Biochemist: This site asks a binder to cover nonpolar patches on helices, strands and loops while accommodating the charged side chains scattered among them. The target is a tail assembly chaperone from Comamonadaceae, and the design is a helical minibinder of 94 residues.

Target sequence: MAVVLTRSPAYWADAFYVIPDQPGKPIVIDFQLRFKHLKKTERKELDQRLEVNARRYRERLQAISEGKADPGFTPEILDKEVLDLVLVDWSGFQDEGGSPAIYTPAARAQLVEDFPGIEAAFIASYLQSRDPDQKREAAAKNSEVPSGTT

Starting binder: MKKNKDKDKEELLKELVKLIKEFKKVFKEAKEKYEEKIKNSDDDSKIAEKKMKMIDKIDYNFPYMPRFFDEDPEAVLRIIKELILLLEELLKLA

Folding the sequences together gives this model.
Amino acid sequence: MAVVLTRSPAYWADAFYVIPDQPGKPIVIDFQLRFKHLKKTERKELDQRLEVNARRYRERLQAISEGKADPGFTPEILDKEVLDLVLVDWSGFQDEGGSPAIYTPAARAQLVEDFPGIEAAFIASYLQSRDPDQKREAAAKNSEVPSGTT
Amino acid sequence: MKKNKDKDKEELLKELVKLIKEFKKVFKEAKEKYEEKIKNSDDDSKIAEKKMKMIDKIDYNFPYMPRFFDEDPEAVLRIIKELILLLEELLKLA
Repeated sequence: MAVVLTRSPAYWADAFYVIPDQPGKPIVIDFQLRFKHLKKTERKELDQRLEVNARRYRERLQAISEGKADPGFTPEILDKEVLDLVLVDWSGFQDEGGSPAIYTPAARAQLVEDFPGIEAAFIASYLQSRDPDQKREAAAKNSEVPSGTT
Repeated sequence: MKKNKDKDKEELLKELVKLIKEFKKVFKEAKEKYEEKIKNSDDDSKIAEKKMKMIDKIDYNFPYMPRFFDEDPEAVLRIIKELILLLEELLKLA
């Protein structure tokens, strides 16, 4: 019997967003996001573009720390575009009637308009969620025979 | 006054760099202290583990928070200041 694999399996990840309140006691909103497991090629292509984003932003901050003029930041891929590719559901949000808000890209756009910085929290959740085996990979590296190549 | 918006943004960006440096210092101190408390089991380890979970959530999200600086610089600075205050409170309680 051949097993038909799900073409686009998905998984849940934790996320949080911070709202200032009393000094040192912000309100933390916990919620969950559901991300698509990208196929190997799709993930590699996305990871390369996200690395360009991270490098460009780091270079910007380094220039400022060195007293240089702000070079600005031009993303290789927009956060909206990343989420359009990978975000398929959410949990922990309500609509005006108090019912669970159904995930759609339009609902996400409204949420992003209403809560400054929450899109970055979504991206942070995604990037962290992609390394579920980080502890396992570290353990595997510690048991590998040292390689003579770089 | 409004003619030099780029200069105002550069001043906020300099503040951002300063806050990121302060955040990294306080975060490292807080993380190391609570990791040691959990390892030694010297006090109520359930409370220490709950607070370490909060520190881990901050670690998950912080590297990407500054990315929306251009959209809302004041919000980014405010959020990072609040995270620093939270970490300082955790250090005080440890």

Structural biologist: Every structure and outcome here is a computed prediction, untested by experiment. Each variant is compared with the parent sequence, meaning the best design so far.

Biochemist: Take E10K+L86A. Binder E10 hydrogen-bonds to the backbone of target D70, and binder L86 rests on target P26. Would these mutations impair recognition?

Structural biologist: No, predicted recognition stays steady. K10 loses the hydrogen bond and only grazes target K68 and A69, while A86 still meets P26. That bond appears dispensable. The parent stays.

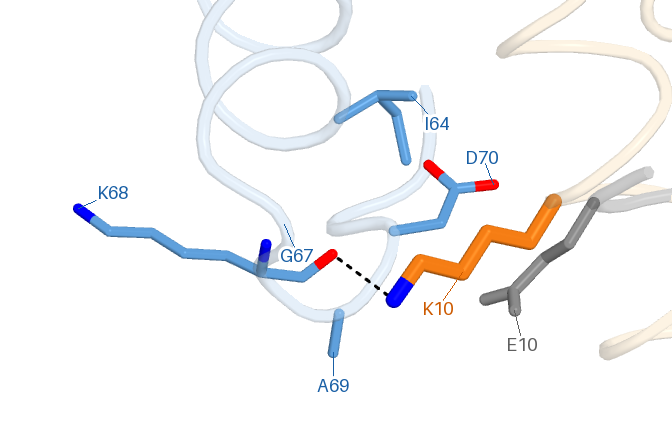
E10K near target K68, A69 and D70, with the old side chain gray, the new one orange and target residues blue. Dashes in these pictures mark polar contacts in a single prediction; only those that persist from model to model count as bonds in the text.

Biochemist: The binder's own D70 forms a salt bridge with target R60. Is binding preserved, improved or reduced by D70Q?

Structural biologist: Reduced, the model predicts. Q70 only brushes target R60 and F73, and the binder shifts. A neutral amide probably cannot replace the carboxylate's attraction to arginine.

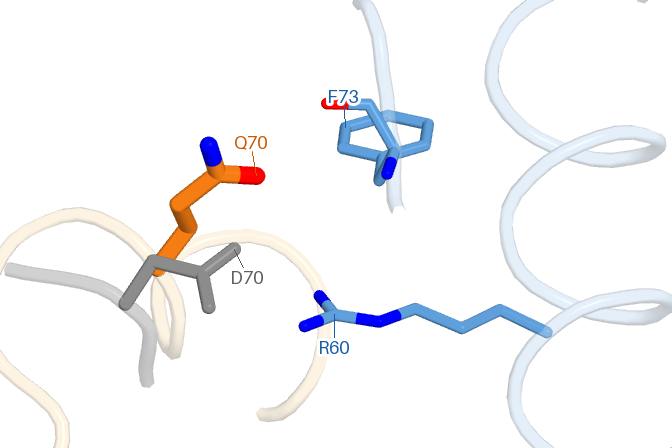
D70Q with target R60 and F73.

Biochemist: Binder K57 lies against target F16 and pairs with target D30. What is the expected outcome of K57R?

Structural biologist: Likely comparable to the parent, which stays. Arginine keeps both interactions, presumably because it too offers a nonpolar stem and a positive tip.

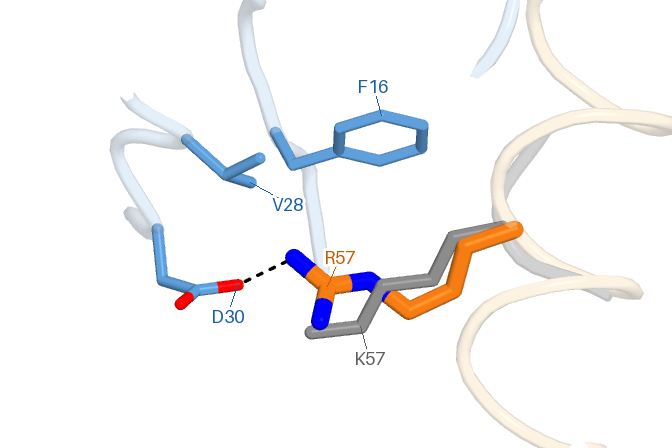
K57R with target F16, V28 and D30.

Biochemist: In F68M+I79L+L85M, binder F68 covers target G117 and A120, I79 skims target P116, and L85 skims target P23 and G24. Does this variant bind more tightly?

Structural biologist: No, just as tightly in the prediction, so it is not kept. M68 covers the same residues, L79 meets target P20, and M85 has no stable partner. Position 68 seems not to require a ring.

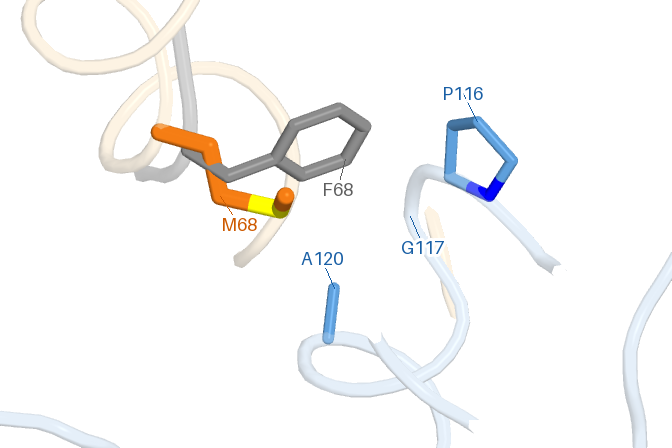
F68M with target P116, G117 and A120.

Biochemist: Binder P66 contacts target Y57 and hydrogen-bonds to it through the backbone. Binder D72 and L85 just reach target P116 and P23/G24, respectively. Suppose I say P66S+D72M+L85E impairs recognition.

Structural biologist: The prediction agrees. S66 keeps both Y57 interactions, M72 settles on P116, and E85 finds no lasting contact, but the binder moves. These contacts don't explain the decline or single out a mutation.

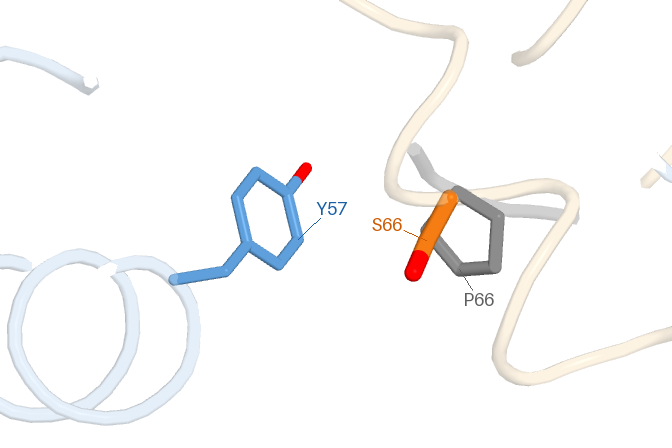
P66S with target Y57.

Biochemist: Binder L13 sits against target R60, I64 and D70, I58 grazes target F16, and binder D70 pairs with R60. Does L13H+I58F+D70Q preserve, improve or reduce binding?

Structural biologist: Predicted binding is greatly reduced, with no reliable placement from which to read contacts. D70Q is already unfavorable alone; a polar histidine on a nonpolar patch may add to the cost.

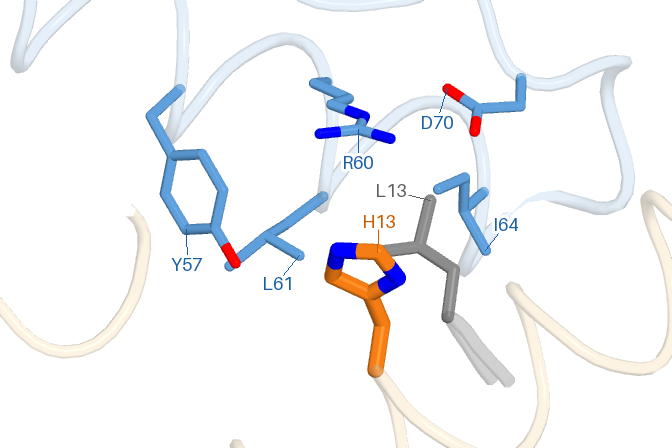
L13H with target Y57, R60, L61, I64 and D70.

Biochemist: What should I expect from L16R+A75Q? Binder L16 lightly touches target Y57 and L61, and A75 lightly touches target P116.

Structural biologist: Likely impaired binding. The model cannot place this variant with confidence. Longer, polar side chains might suit these nonpolar surroundings poorly or disturb the binder's own fold.

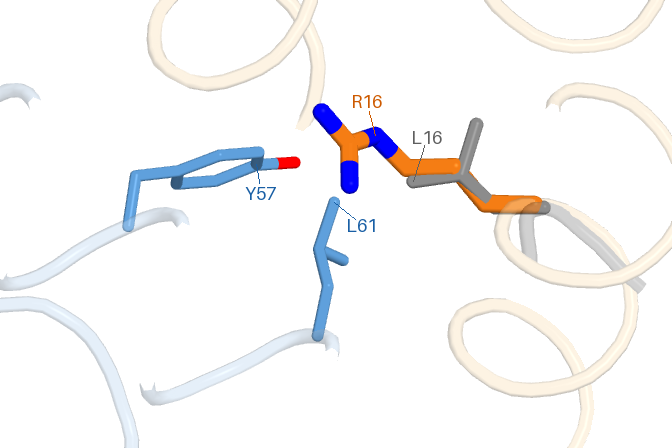
L16R with target Y57 and L61, the variant superimposed on the parent's pose.

Biochemist: Binder Y64 lies on target A124 and L127. Binder E82 contacts target P20 and hydrogen-bonds to the G24 backbone. Does Y64M+E82H bind more tightly than the parent?

Structural biologist: Yes, it is predicted to, and it becomes the parent sequence. M64 spreads across target A120, I123, A124 and L127. H82 lies against target V18, P20 and P26 and hydrogen-bonds to the Q22 backbone. Flexible methionine may follow the helix surface better, while histidine offers the loop both a flat face and a polar edge. Either or both could be responsible.

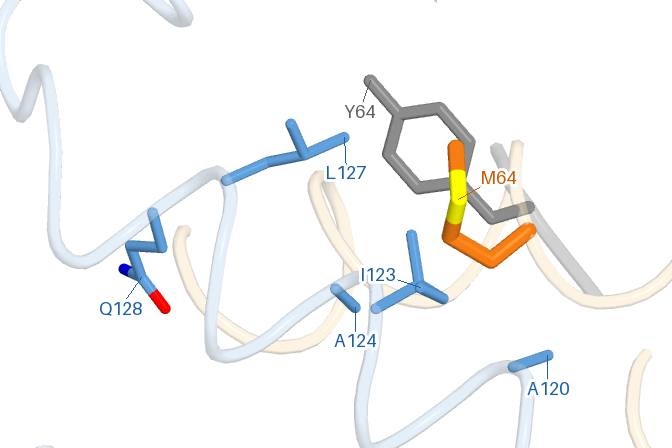
Y64M with target A120, I123, A124 and L127.

Biochemist: Binder M65 now rests on target A120, and binder D70 still pairs with target R60. Is it true that M65F+D70H would impair recognition?

Structural biologist: True, and severely in the model. F65 contacts target G117 and A120, but H70 scarcely reaches R60. The binder shifts, and its F68 leaves target P116. Losing the salt bridge is again a plausible cause, though the bulkier F65 may contribute.

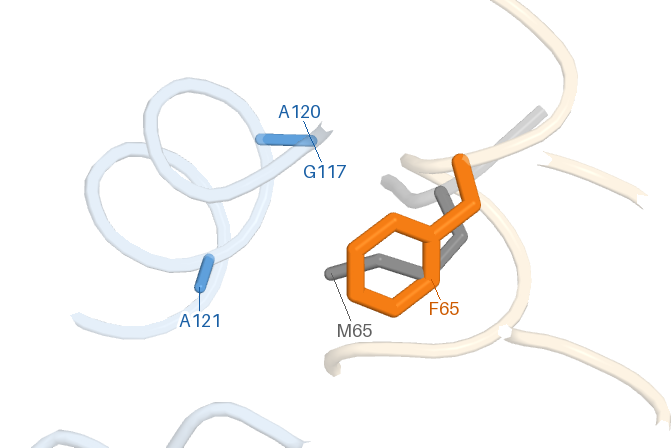
M65F with target G117, A120 and A121.

Biochemist: Binder D56 has no consistent target partner. Is binding preserved, improved or reduced following D56N?

Structural biologist: Preserved, by prediction. N56 grazes target Q128, and binder Y60 gains a hydrogen bond to target D131. Removing this peripheral charge seems to matter little, and the parent stays.

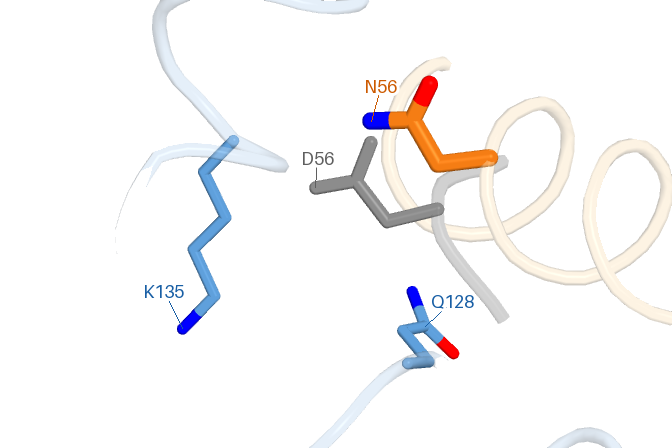
D56N with target Q128 and K135.

Biochemist: Consider K24W+R78L+H82F. Binder K24 touches target V145. R78 lies on target P20, hydrogen-bonds to its backbone and pairs with target D21. H82 has its loop contacts and the Q22 bond. What is the forecast?

Structural biologist: Likely far weaker binding than the parent's. W24 has no steady partner. L78 still touches P20, and F82 lies along target Q22, P23, G24 and P26, but both hydrogen bonds and the salt bridge disappear. Nonpolar contact alone may not satisfy this loop, although the three mutations cannot be separated.

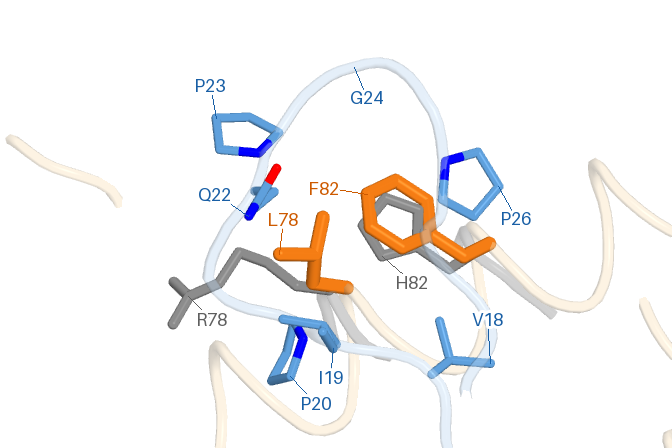
H82F and R78L with target V18, P20, Q22, P23, G24 and P26.

Biochemist: Binder V17 contacts target I64 and S65, D56 has no regular partner, and K57 in this parent just lies on target F16. Does V17I+D56K+K57Q bind more tightly?

Structural biologist: Yes, the model expects so, and all three mutations are carried forward. I17 and Q57 keep the same partners, K56 brushes target Q128 and Q134, and binder N61 gains contact with target A124. Isoleucine might fill its space better, but such small contact changes do not clearly explain the gain.

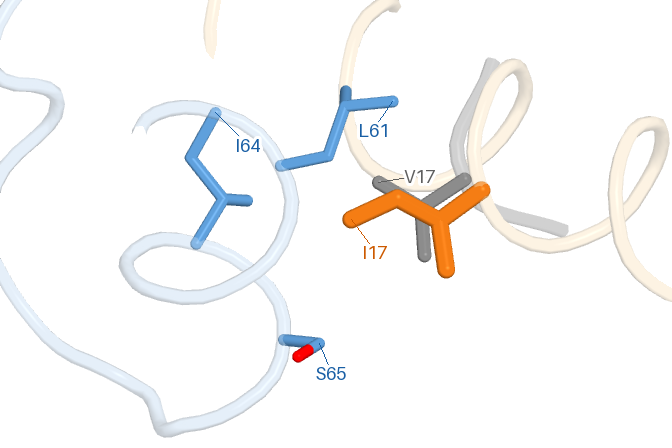
V17I with target L61, I64 and S65.

Biochemist: Binder M54 makes no lasting contact with the target. Would M54R impair recognition?

Structural biologist: No, predicted recognition improves, and this is the new parent sequence. R54 lies against target F16 and forms a salt bridge with target D30. This mutation comes alone, so it earns the credit. Arginine probably suits the site because an aromatic ring and a carboxylate sit together there, and Q57 offers that carboxylate no countercharge.

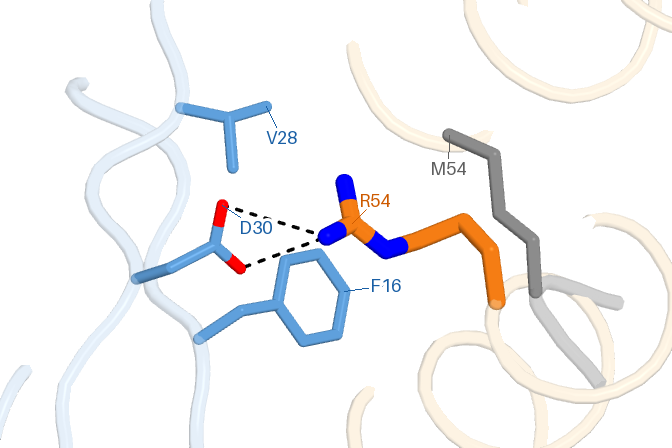
M54R with target F16, V28 and D30.

Biochemist: Binder K53 forms a salt bridge with target D14, and E89 is at the fringe of target P26. Does K53Y+E89Q preserve, improve or reduce binding?

Structural biologist: It preserves predicted binding, and the parent stays. Y53 rests against D14 and hydrogen-bonds to it, perhaps making up for the lost charge pair. Q89 remains marginal.

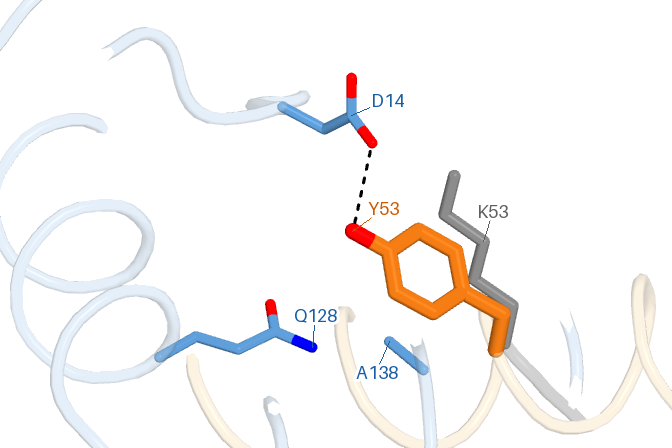
K53Y with target D14, Q128 and A138.

Biochemist: Binder R67 pairs with target D79, while R78 contacts target P20 and its backbone. What outcome is expected for R67F+R78E?

Structural biologist: Likely comparable binding, so neither is kept. F67 gives up the salt bridge but nestles among target N53, A54, Y57 and F73, which may compensate. E78 touches P20 without the hydrogen bond, suggesting that bond is not essential.

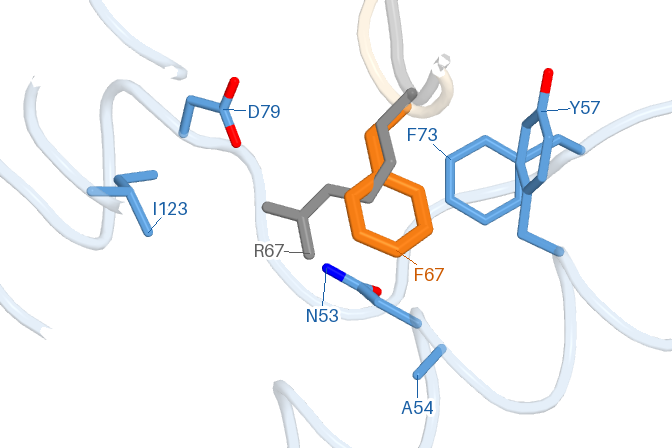
R67F with target N53, A54, Y57, F73 and D79.

Biochemist: Binder P66 still has its contact and backbone hydrogen bond with target Y57. Does P66L bind more tightly?

Structural biologist: No, about equally in the model, and the parent stays. Leucine keeps both interactions. A backbone bond needs no particular side chain, and proline's ring appears replaceable here.

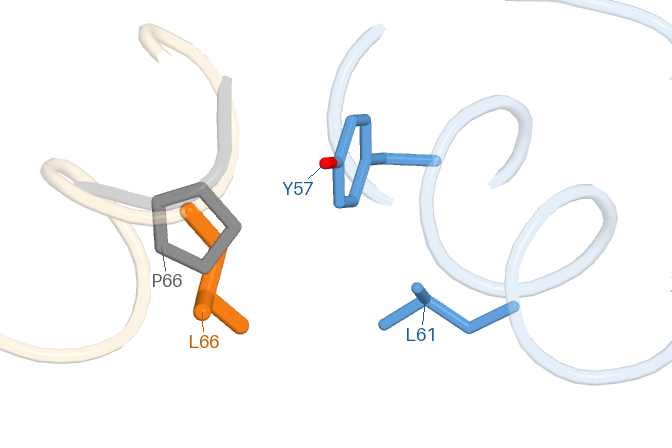
P66L with target Y57 and L61.

Biochemist: In K3P+R67F+A75V, binder K3 has no stable contact, R67 pairs with target D79, and A75 sits against target P20 and P116. Would recognition suffer?

Structural biologist: Yes, greatly, according to the prediction. V75 keeps its neighbors, but the binder shifts, P3 and F67 have no steady partners, and binder M64 loses target A120, I123 and A124. Since R67F is tolerated alongside R78E, suspicion falls on its companions. Branched valine may crowd the prolines, or P3 may disturb the first helix.

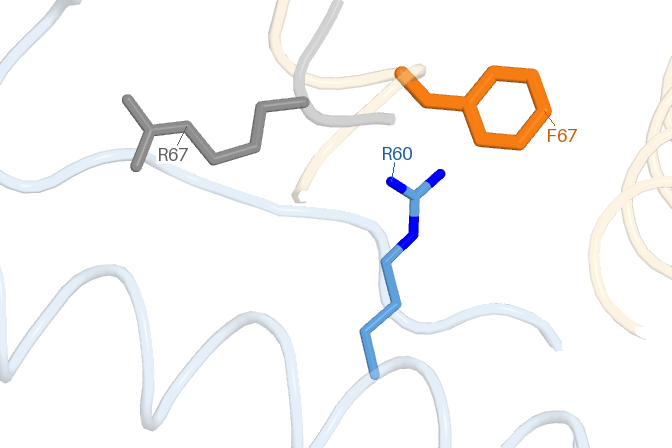
R67F with target R60, the parent binder superimposed on the variant's pose.

Biochemist: Binder P66 meets target Y57, R67 pairs with target D79, and F68 covers target P116 and G117. Is binding preserved, improved or reduced by P66L+R67F+F68Y?

Structural biologist: Preserved in the prediction, so the parent stays. L66 keeps the Y57 interactions, and F67 lies against target N53, Y57 and F73. Y68 contacts target G117 and A120 and hydrogen-bonds to D79, possibly standing in for the arginine.

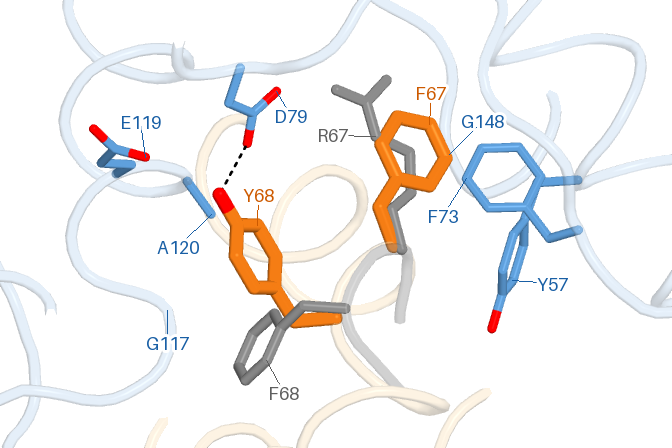
R67F and F68Y with target Y57, F73, D79, G117 and A120.

Biochemist: Which design comes out best overall?

Structural biologist: The one carrying V17I+M54R+D56K+K57Q+Y64M+E82H. Its predicted binding is far better than the starting design's, and its interface is modelled with confidence.

Final binder: MKKNKDKDKEELLKELIKLIKEFKKVFKEAKEKYEEKIKNSDDDSKIAEKKMKRIKQIDYNFPMMPRFFDEDPEAVLRIIKHLILLLEELLKLA

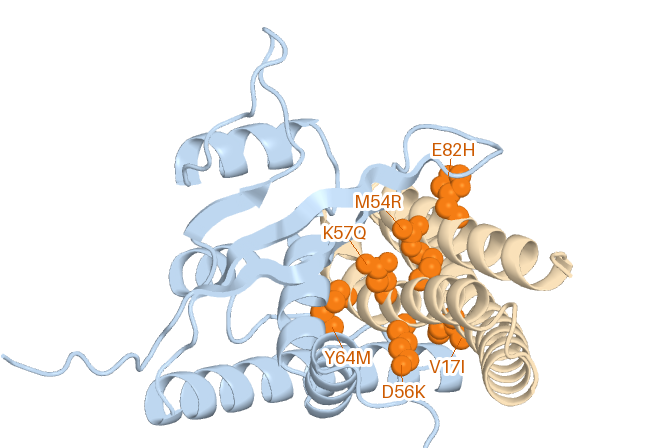
The final complex, with the target pale blue, the binder pale orange and side chains that differ from the start as orange spheres.

Biochemist: So what does this target want from a binder?

Structural biologist: The predictions favor nonpolar coverage anchored by well-placed charges. The clearest preferences are aspartate at binder position 70, facing target R60, and arginine at 54, reaching target F16 and D30. In the final model, binder K53 and K56 also pair with target D14 and E137.

For coverage, they favor aliphatic residues at binder 13 and 17 against target I64, and flexible methionines at 64 and 65 along the target helix from A120 to L127. Histidine at 82 gives the target loop around Q22 both packing and a hydrogen bond. The evidence for these comes from combined mutations, so it is less certain. Binder positions 66 to 68 allow some variety, with proline or leucine at 66, and arginine or a well-seated phenylalanine at 67.

The predictions argue most directly against removing the negative charge at binder 70. More tentatively, they disfavor polar replacements at 13 and 16, anything larger than alanine at 75, and making 78 and 82 both purely nonpolar.